The target was the PqqA binding protein from Pseudomonadota.

Target sequence: MSETTLNDIPQLRRGFRFQWEPAQNCHVLLYPEGMVKLNDSAAAILGQVDGDRSIAAIVAALRERFPESDGIEEDVLEFLEVARERSWIELH

Starting nanobody sequence: QLQLVESGGGLVQAGGSMRLSCAASGTIFIRPVGWHRQAPGKQRELVAKIFGGDTYYDDSVKGRFTISRDNTKNTVYLQMNSLKVEDTAVYYCAADSLRNPDGSYWGQGTQVTVSS

Computed backbone of the complex, before any changes:
Amino acid sequence: MSETTLNDIPQLRRGFRFQWEPAQNCHVLLYPEGMVKLNDSAAAILGQVDGDRSIAAIVAALRERFPESDGIEEDVLEFLEVARERSWIELH
Amino acid sequence: QLQLVESGGGLVQAGGSMRLSCAASGTIFIRPVGWHRQAPGKQRELVAKIFGGDTYYDDSVKGRFTISRDNTKNTVYLQMNSLKVEDTAVYYCAADSLRNPDGSYWGQGTQVTVSS
């Protein structure tokens, strides 16, 4: 089982779009065959995924929003591993 | 798996105060934590929510209830002042799930009863 590391650069897989969905009052991932609703934690992390930033940079950006968050790195890594397992993102 | 345990509920006179606690078994840093309530015969409703430094309150409790977080204790509090009979409900805390990104972890609930 491969491990997600702080040097990895996450990118949404082709065909997935991250956006706010007014009808659902939440952020969603859209893909050709459907839609995934996201809770606020998942949306906060995915909103930083751009195919350019490393996970370390994503963690740094989130720390500005959630100061004094010692566990934020672990939370980000946990979620991105879930997203990778579900084939929502790729890691480079 | 994150577990949440509510405490602090009970019986209180109208006009009184009560503080609820939601203790988490793990860290809740990037997880919004909300207090919900369910009165008899009604749907469960969000009362207050804290996400990072941001808070939300339902209009029915604004100015009377205060949500706060102590990250060193992995605990979220709901301070309830000027309680009304209409505040009688089972109060639940909920935190976002990272394993199920469209879901939440829920506590078992704590009963709050406000008597006139």

Every structure and binding outcome here was predicted by computation rather than measured.

## Variant 1: F29V and I30F

Relative to the starting sequence, F29V and I30F in CDR1 made the nanobody a better predicted binder. I30 had rested against the target's I45, F66, I72 and D75. F30 kept those contacts and a backbone hydrogen bond to target S41, while also packing against S41, A44 and L62. The smaller V29 stayed on target S69 but let go of D70.

The aromatic ring plausibly filled this largely hydrophobic pocket better, although neither change was tested alone. Both were carried forward as the parent sequence.

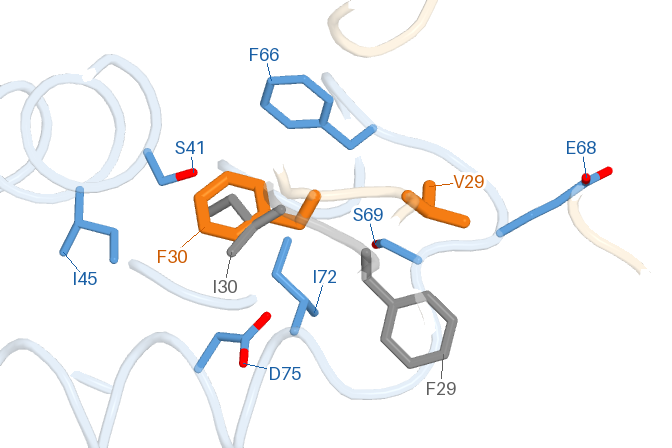
I30F and F29V, with old side chains in gray, new ones in orange and target residues, including I45, F66, S69 and I72, in blue. These views use one predicted model apiece and draw its polar contacts as dashes; only those that persist from model to model count as bonds in the text.

## Variant 2: D96M and S97N

In the variant with D96M and S97N, the modelled interaction with the target was weakened. D96, in CDR3, had hydrogen-bonded to target S41 and to the backbone of D40 and S41, whereas methionine only leaned on N39. N97 lost serine's backbone bond to target N39, and binder P101 lost its backbone-to-backbone bond there.

Aspartate is well suited to capping the start of a helix, where D40 and S41 sit, so losing that cap may have contributed. The parent sequence was kept.

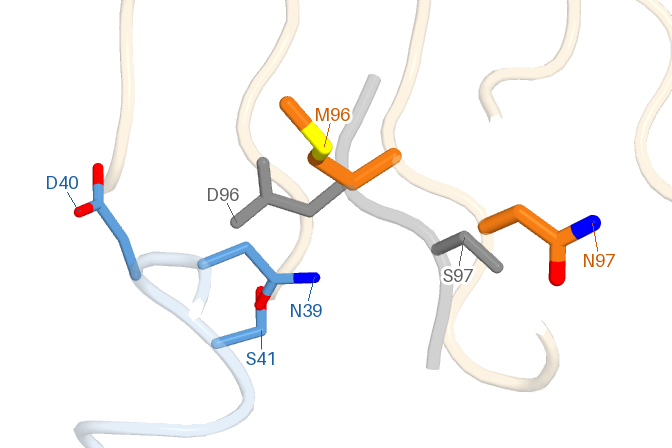
D96M and S97N beside target N39, D40 and S41.

## Variant 3: F30L and G52F

With F30L and G52F, the nanobody was likely a far poorer binder than the parent sequence. F30 had filled the pocket around target I45 and L62, while G52 in CDR2 had only grazed F66. The variant could not be placed reliably on the target, so no new contacts explained the drop, and it was discarded.

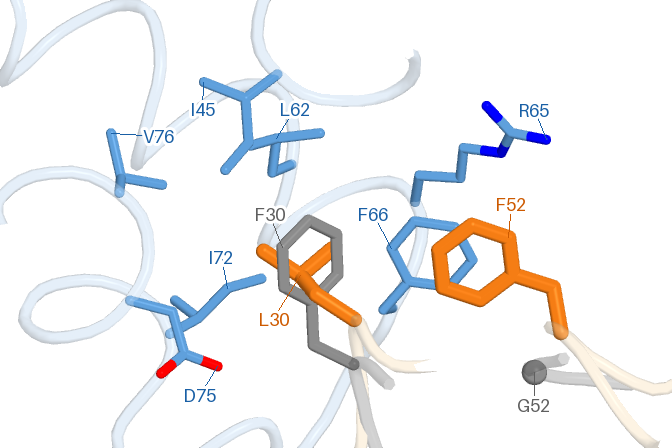
F30L and G52F near target I45, L62, R65, F66 and I72.

## Variant 4: F30I and R99L

Placed in the parent sequence, F30I and R99L seemed strongly unfavorable to predicted binding. R99, in CDR3, had touched target V82, paired with E85 and made a backbone hydrogen bond to R86. Leucine cannot form a salt bridge, and isoleucine took the ring away from position 30. Either loss could have mattered, but no dependable binding geometry emerged, and neither change was kept.

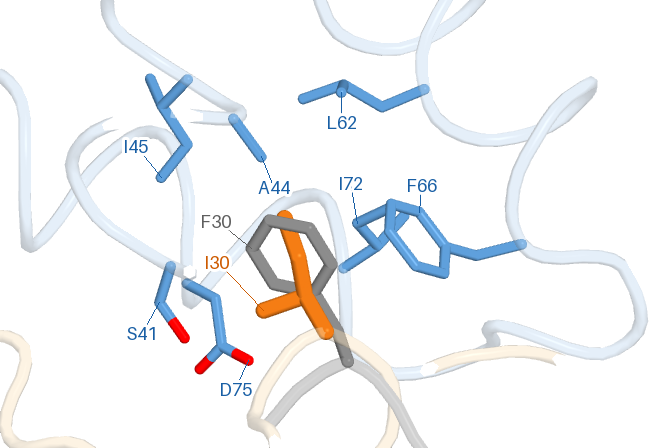
F30I among target A44, I45, L62, F66 and I72.

## Variant 5: N100F and P101M

Compared with the parent sequence, N100F and P101M in CDR3 made the nanobody a much poorer predicted binder. N100 had hardly met the target, but P101 had nestled against target F79, V82 and W88 while its backbone bonded to N39.

The variant's position on the target was uncertain. Losing proline's rigid ring may have disturbed the loop, though the bulky F100 could also have been responsible. The pair was dropped.

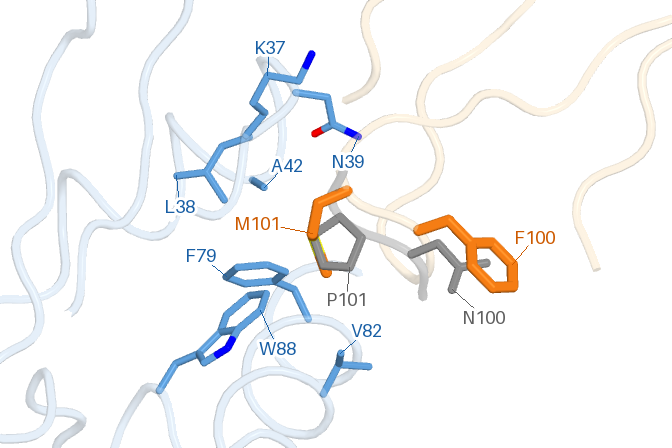
P101M and N100F with target N39, F79, V82 and W88.

## Variant 6: D96L

In the D96L variant, the computed interaction was greatly weakened. Leucine is close to aspartate in shape, but its side chain cannot make the hydrogen bonds that D96 made to target D40 and S41. No trustworthy complex was obtained, yet this single change suggested that those bonds outweighed any repulsion between binder D96 and target D40. Aspartate stayed.

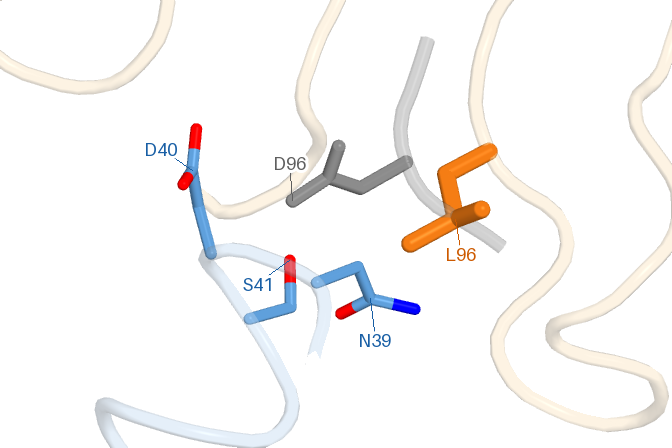
D96L next to target N39, D40 and S41.

## Variant 7: F51M and G103K

F51M in CDR2 and G103K in CDR3 likely gave a poorer binder than the parent sequence. M51 still lay against target D40 and F66, and K103 kept glycine's backbone bond to N39. Elsewhere, binder F30 lost its bond to target S41 and its contact with L62, while binder N100 gained a hydrogen bond to R86. The cost may therefore have been indirect, and neither change was adopted.

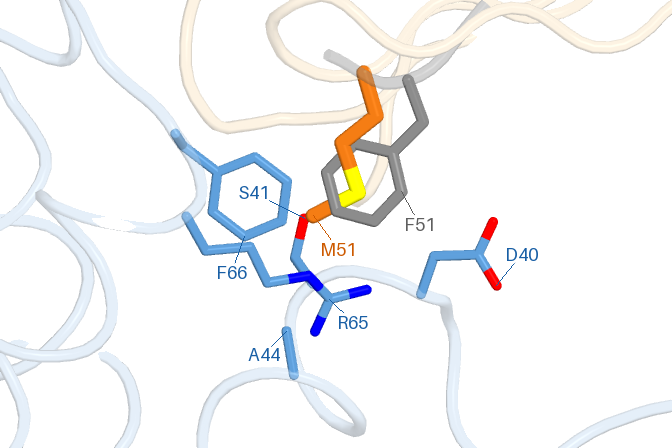
F51M with target D40, S41, A44, R65 and F66.

## Variant 8: P32A

P32A in CDR1 appeared strongly favorable to predicted binding. Like proline, alanine sat against target D40, but it added a backbone hydrogen bond to S41. Binder F51 gained contacts with target S41 and A44, and binder L98 with A42, although F30 no longer packed against S41.

Proline lacks a backbone NH and restricts the chain, so alanine may have supplied a donor and let the loops settle closer. This variant became the parent sequence, now carrying F29V, I30F and P32A.

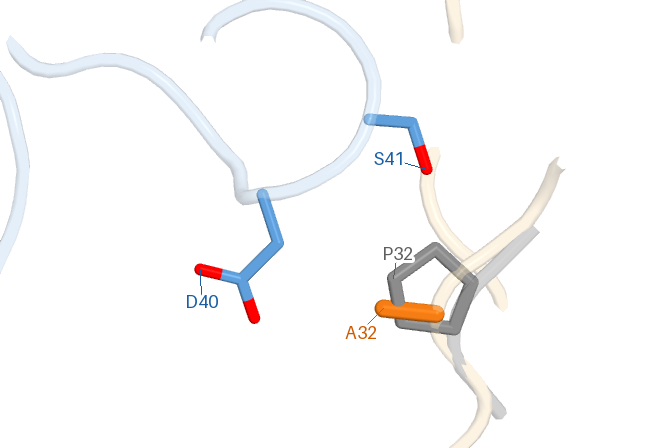
P32A beside target D40 and S41.

## Variant 9: R99Q and G103H

Relative to the new parent sequence, R99Q and G103H made the nanobody a poorer predicted binder. In this background R99 had formed a salt bridge with target E78, which neutral glutamine lost. Both positions kept their backbone bonds, to target R86 and N39 respectively, and binder N100 gained a bond to R86. The missing charge or the added bulk at 103 could have been the cause, and both changes were set aside.

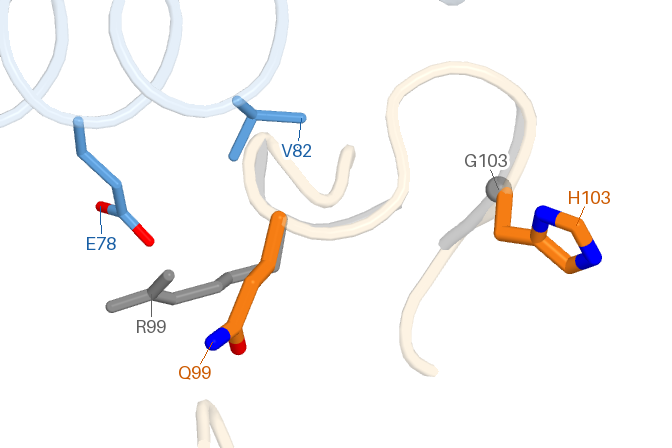
R99Q and G103H with target E78 and V82.

## Variant 10: F51R

With F51R, the modelled interaction was weakened. The phenyl ring had covered target D40, S41, A44 and F66. Arginine added a hydrogen bond to the D40 backbone, but gave up S41 and A44 and brought its positive charge near target R65. Binder F30 also lost its bond to S41. Poorer packing and repulsion probably outweighed the new bond, and F51 was retained.

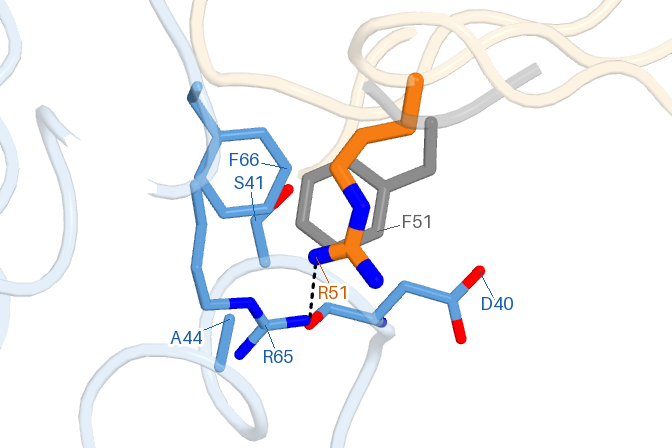
F51R near target D40, S41, A44, R65 and F66.

## Variant 11: F30V and G52K

The nanobody carrying F30V and G52K was likely a poorer binder than the parent sequence. Valine still met target F66, I72 and D75 but fell short of A44, I45 and L62. K52 packed against target F66, which glycine had only brushed, and sat near the like-charged R65. An underfilled pocket and repulsion were both plausible costs, and the parent sequence stood.

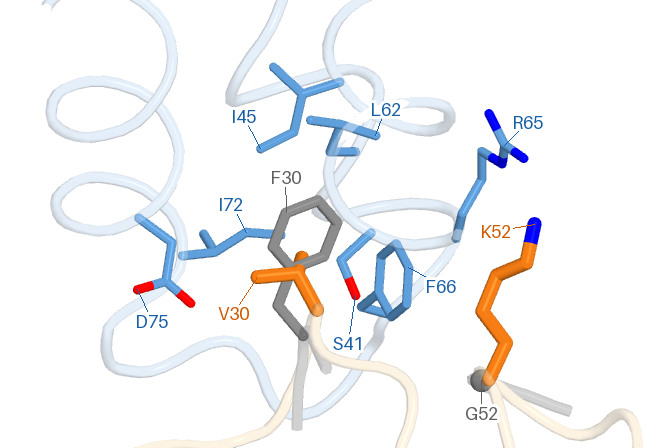
F30V and G52K among target I45, L62, R65, F66 and I72.

## Variant 12: F51R and D96S

Together, F51R and D96S seemed highly unfavorable to computed binding. R51 again traded contacts with target S41 and A44 for a bond to the D40 backbone. S96 touched target N39 but made none of aspartate's hydrogen bonds. A few new contacts, including those from binder V29 and N71 to target E68, did not compensate.

The drop was larger than with F51R alone, suggesting that even a polar serine could not stand in for D96. Neither change went forward.

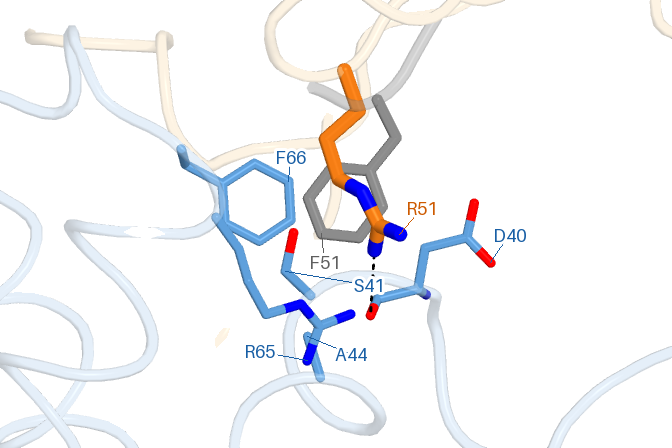
F51R alongside target D40, S41, A44, R65 and F66.

## Variant 13: F51V and L98D

Against the parent sequence, F51V and L98D made a far poorer predicted binder. L98, in CDR3, had been tucked between target helices, against S41, A42, I45, D75 and F79. Aspartate there would put a negative charge among hydrophobic residues and beside D75, while valine at 51 would offer less surface than the ring. These remained inferences, because the binding mode was unresolved. The variant was rejected.

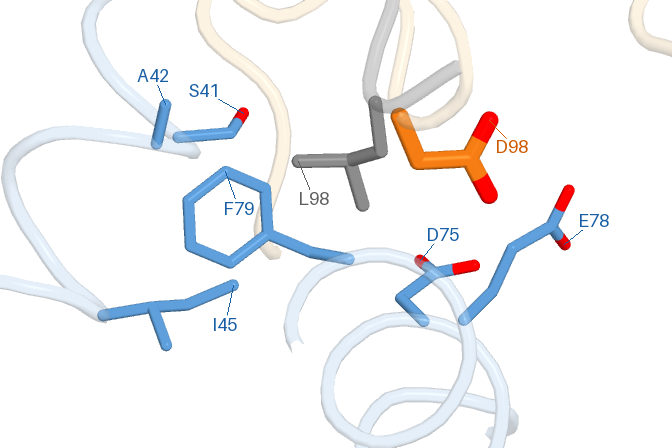
L98D with target S41, A42, I45, D75, E78 and F79.

## Variant 14: R31H

In the R31H variant, the predicted interaction was weakened. R31, in CDR1, had formed a salt bridge with target D75, but histidine only skimmed D75 and S41. Binder L98 also slipped away from target A42 and I45. Histidine is shorter and mostly uncharged, which probably made it a poor partner for this acidic patch. Arginine stayed.

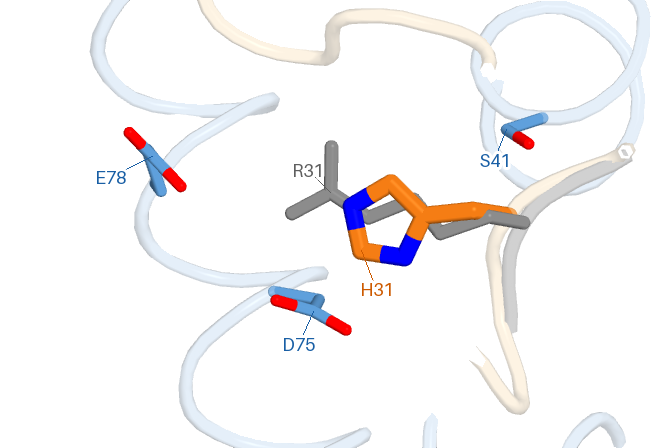
R31H near target S41, D75 and E78.

## Variant 15: S97Y

S97Y likely left the nanobody a poorer binder than the parent sequence. Tyrosine preserved the backbone bond to target N39, and binder F30 regained packing against S41. However, binder A32 lost its hydrogen bond to S41, and L98 lost contact with target I45. The large ring may have nudged its neighbors out of place, and the change was not kept.

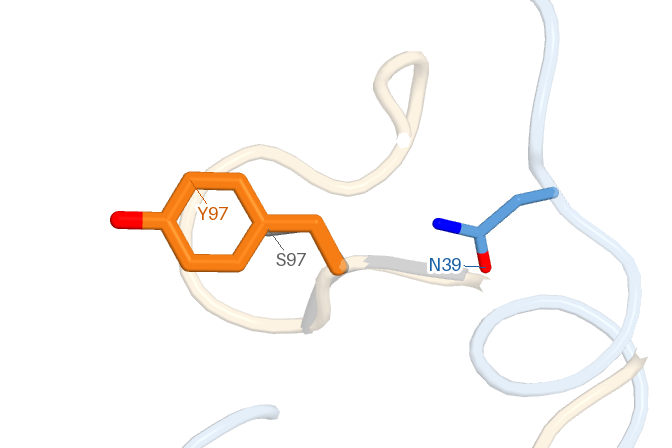
S97Y beside target N39.

## Variant 16: N100T

In the parent sequence, N100T seemed inconsequential for predicted binding. Asparagine and threonine both made only glancing contact with target N39 and R86, so exchanging these small polar residues apparently disturbed little. With no clear gain, N100 was retained.

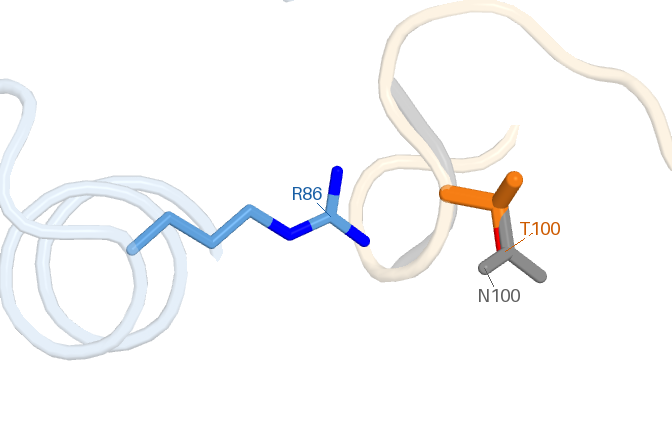
N100T with target R86.

## Variant 17: R99H

Relative to the parent sequence, R99H made a roughly equivalent predicted binder. Histidine lost arginine's salt bridge to target E78 and its backbone bond to R86, lying only loosely against those residues and V82.

The contacts did not explain this tolerance. It suggested that the salt bridge was dispensable, and that its loss alone might not account for the earlier results with R99L and R99Q. The parent sequence was unchanged.

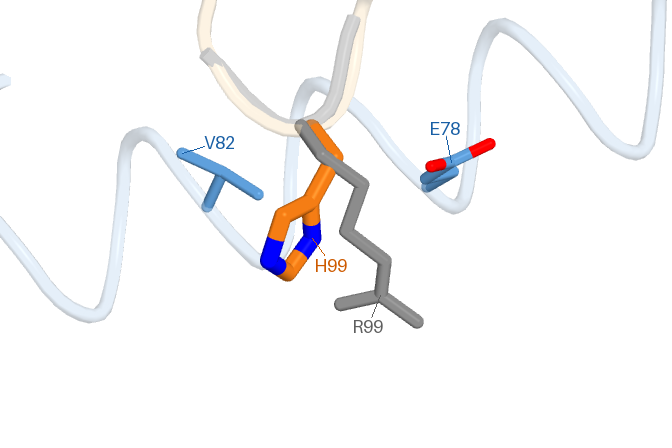
R99H near target E78 and V82.

## What the predictions favored

The best design was variant 8, which combined F29V, I30F and P32A. It was predicted to bind far better than the starting nanobody, with a confidently modelled interface.

Final sequence: QLQLVESGGGLVQAGGSMRLSCAASGTIVFRAVGWHRQAPGKQRELVAKIFGGDTYYDDSVKGRFTISRDNTKNTVYLQMNSLKVEDTAVYYCAADSLRNPDGSYWGQGTQVTVSS

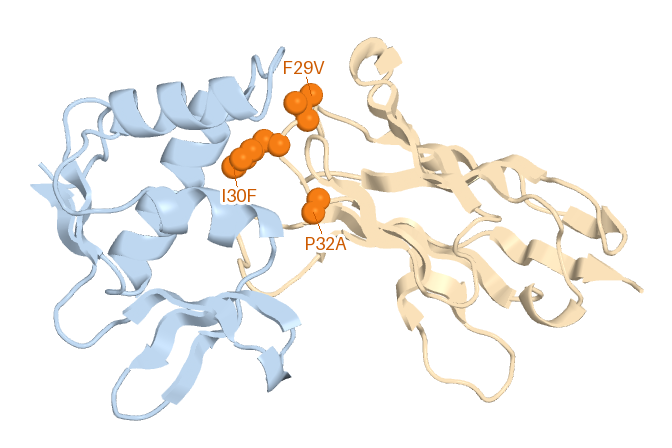
The whole final complex, with the target in pale blue, the binder in pale orange and the side chains changed by F29V, I30F and P32A as orange spheres.

The predictions favored hydrophobic packing around a hydrogen-bonded center at target N39, D40 and S41. Binder D96 held that center, and every replacement fared worse. Alanine was preferred to proline at 32, adding a backbone bond to those from binder positions 30, 97, 101 and 103.

Around it, the best design placed an aromatic ring at 30 in the pocket lined by target I45, L62, F66 and I72, and another at 51 over target A44 and F66. Binder L98 lay between the helices, and P101 against target F79, V82 and W88. Binder R31 was favored opposite target D75, while the salt bridges from binder K49 to target D40 and binder D54 to target R65 went untested. Positions 99 and 100 tolerated histidine and threonine, respectively.

The predictions argued against replacing D96, putting histidine at 31, adding bulk at 97 or bringing positive charge near target R65. Less certainly, since the evidence came from paired changes, they also disfavored smaller side chains at 30 or 51, a negative charge at 98, loss of proline at 101 and large residues in place of G52 or G103.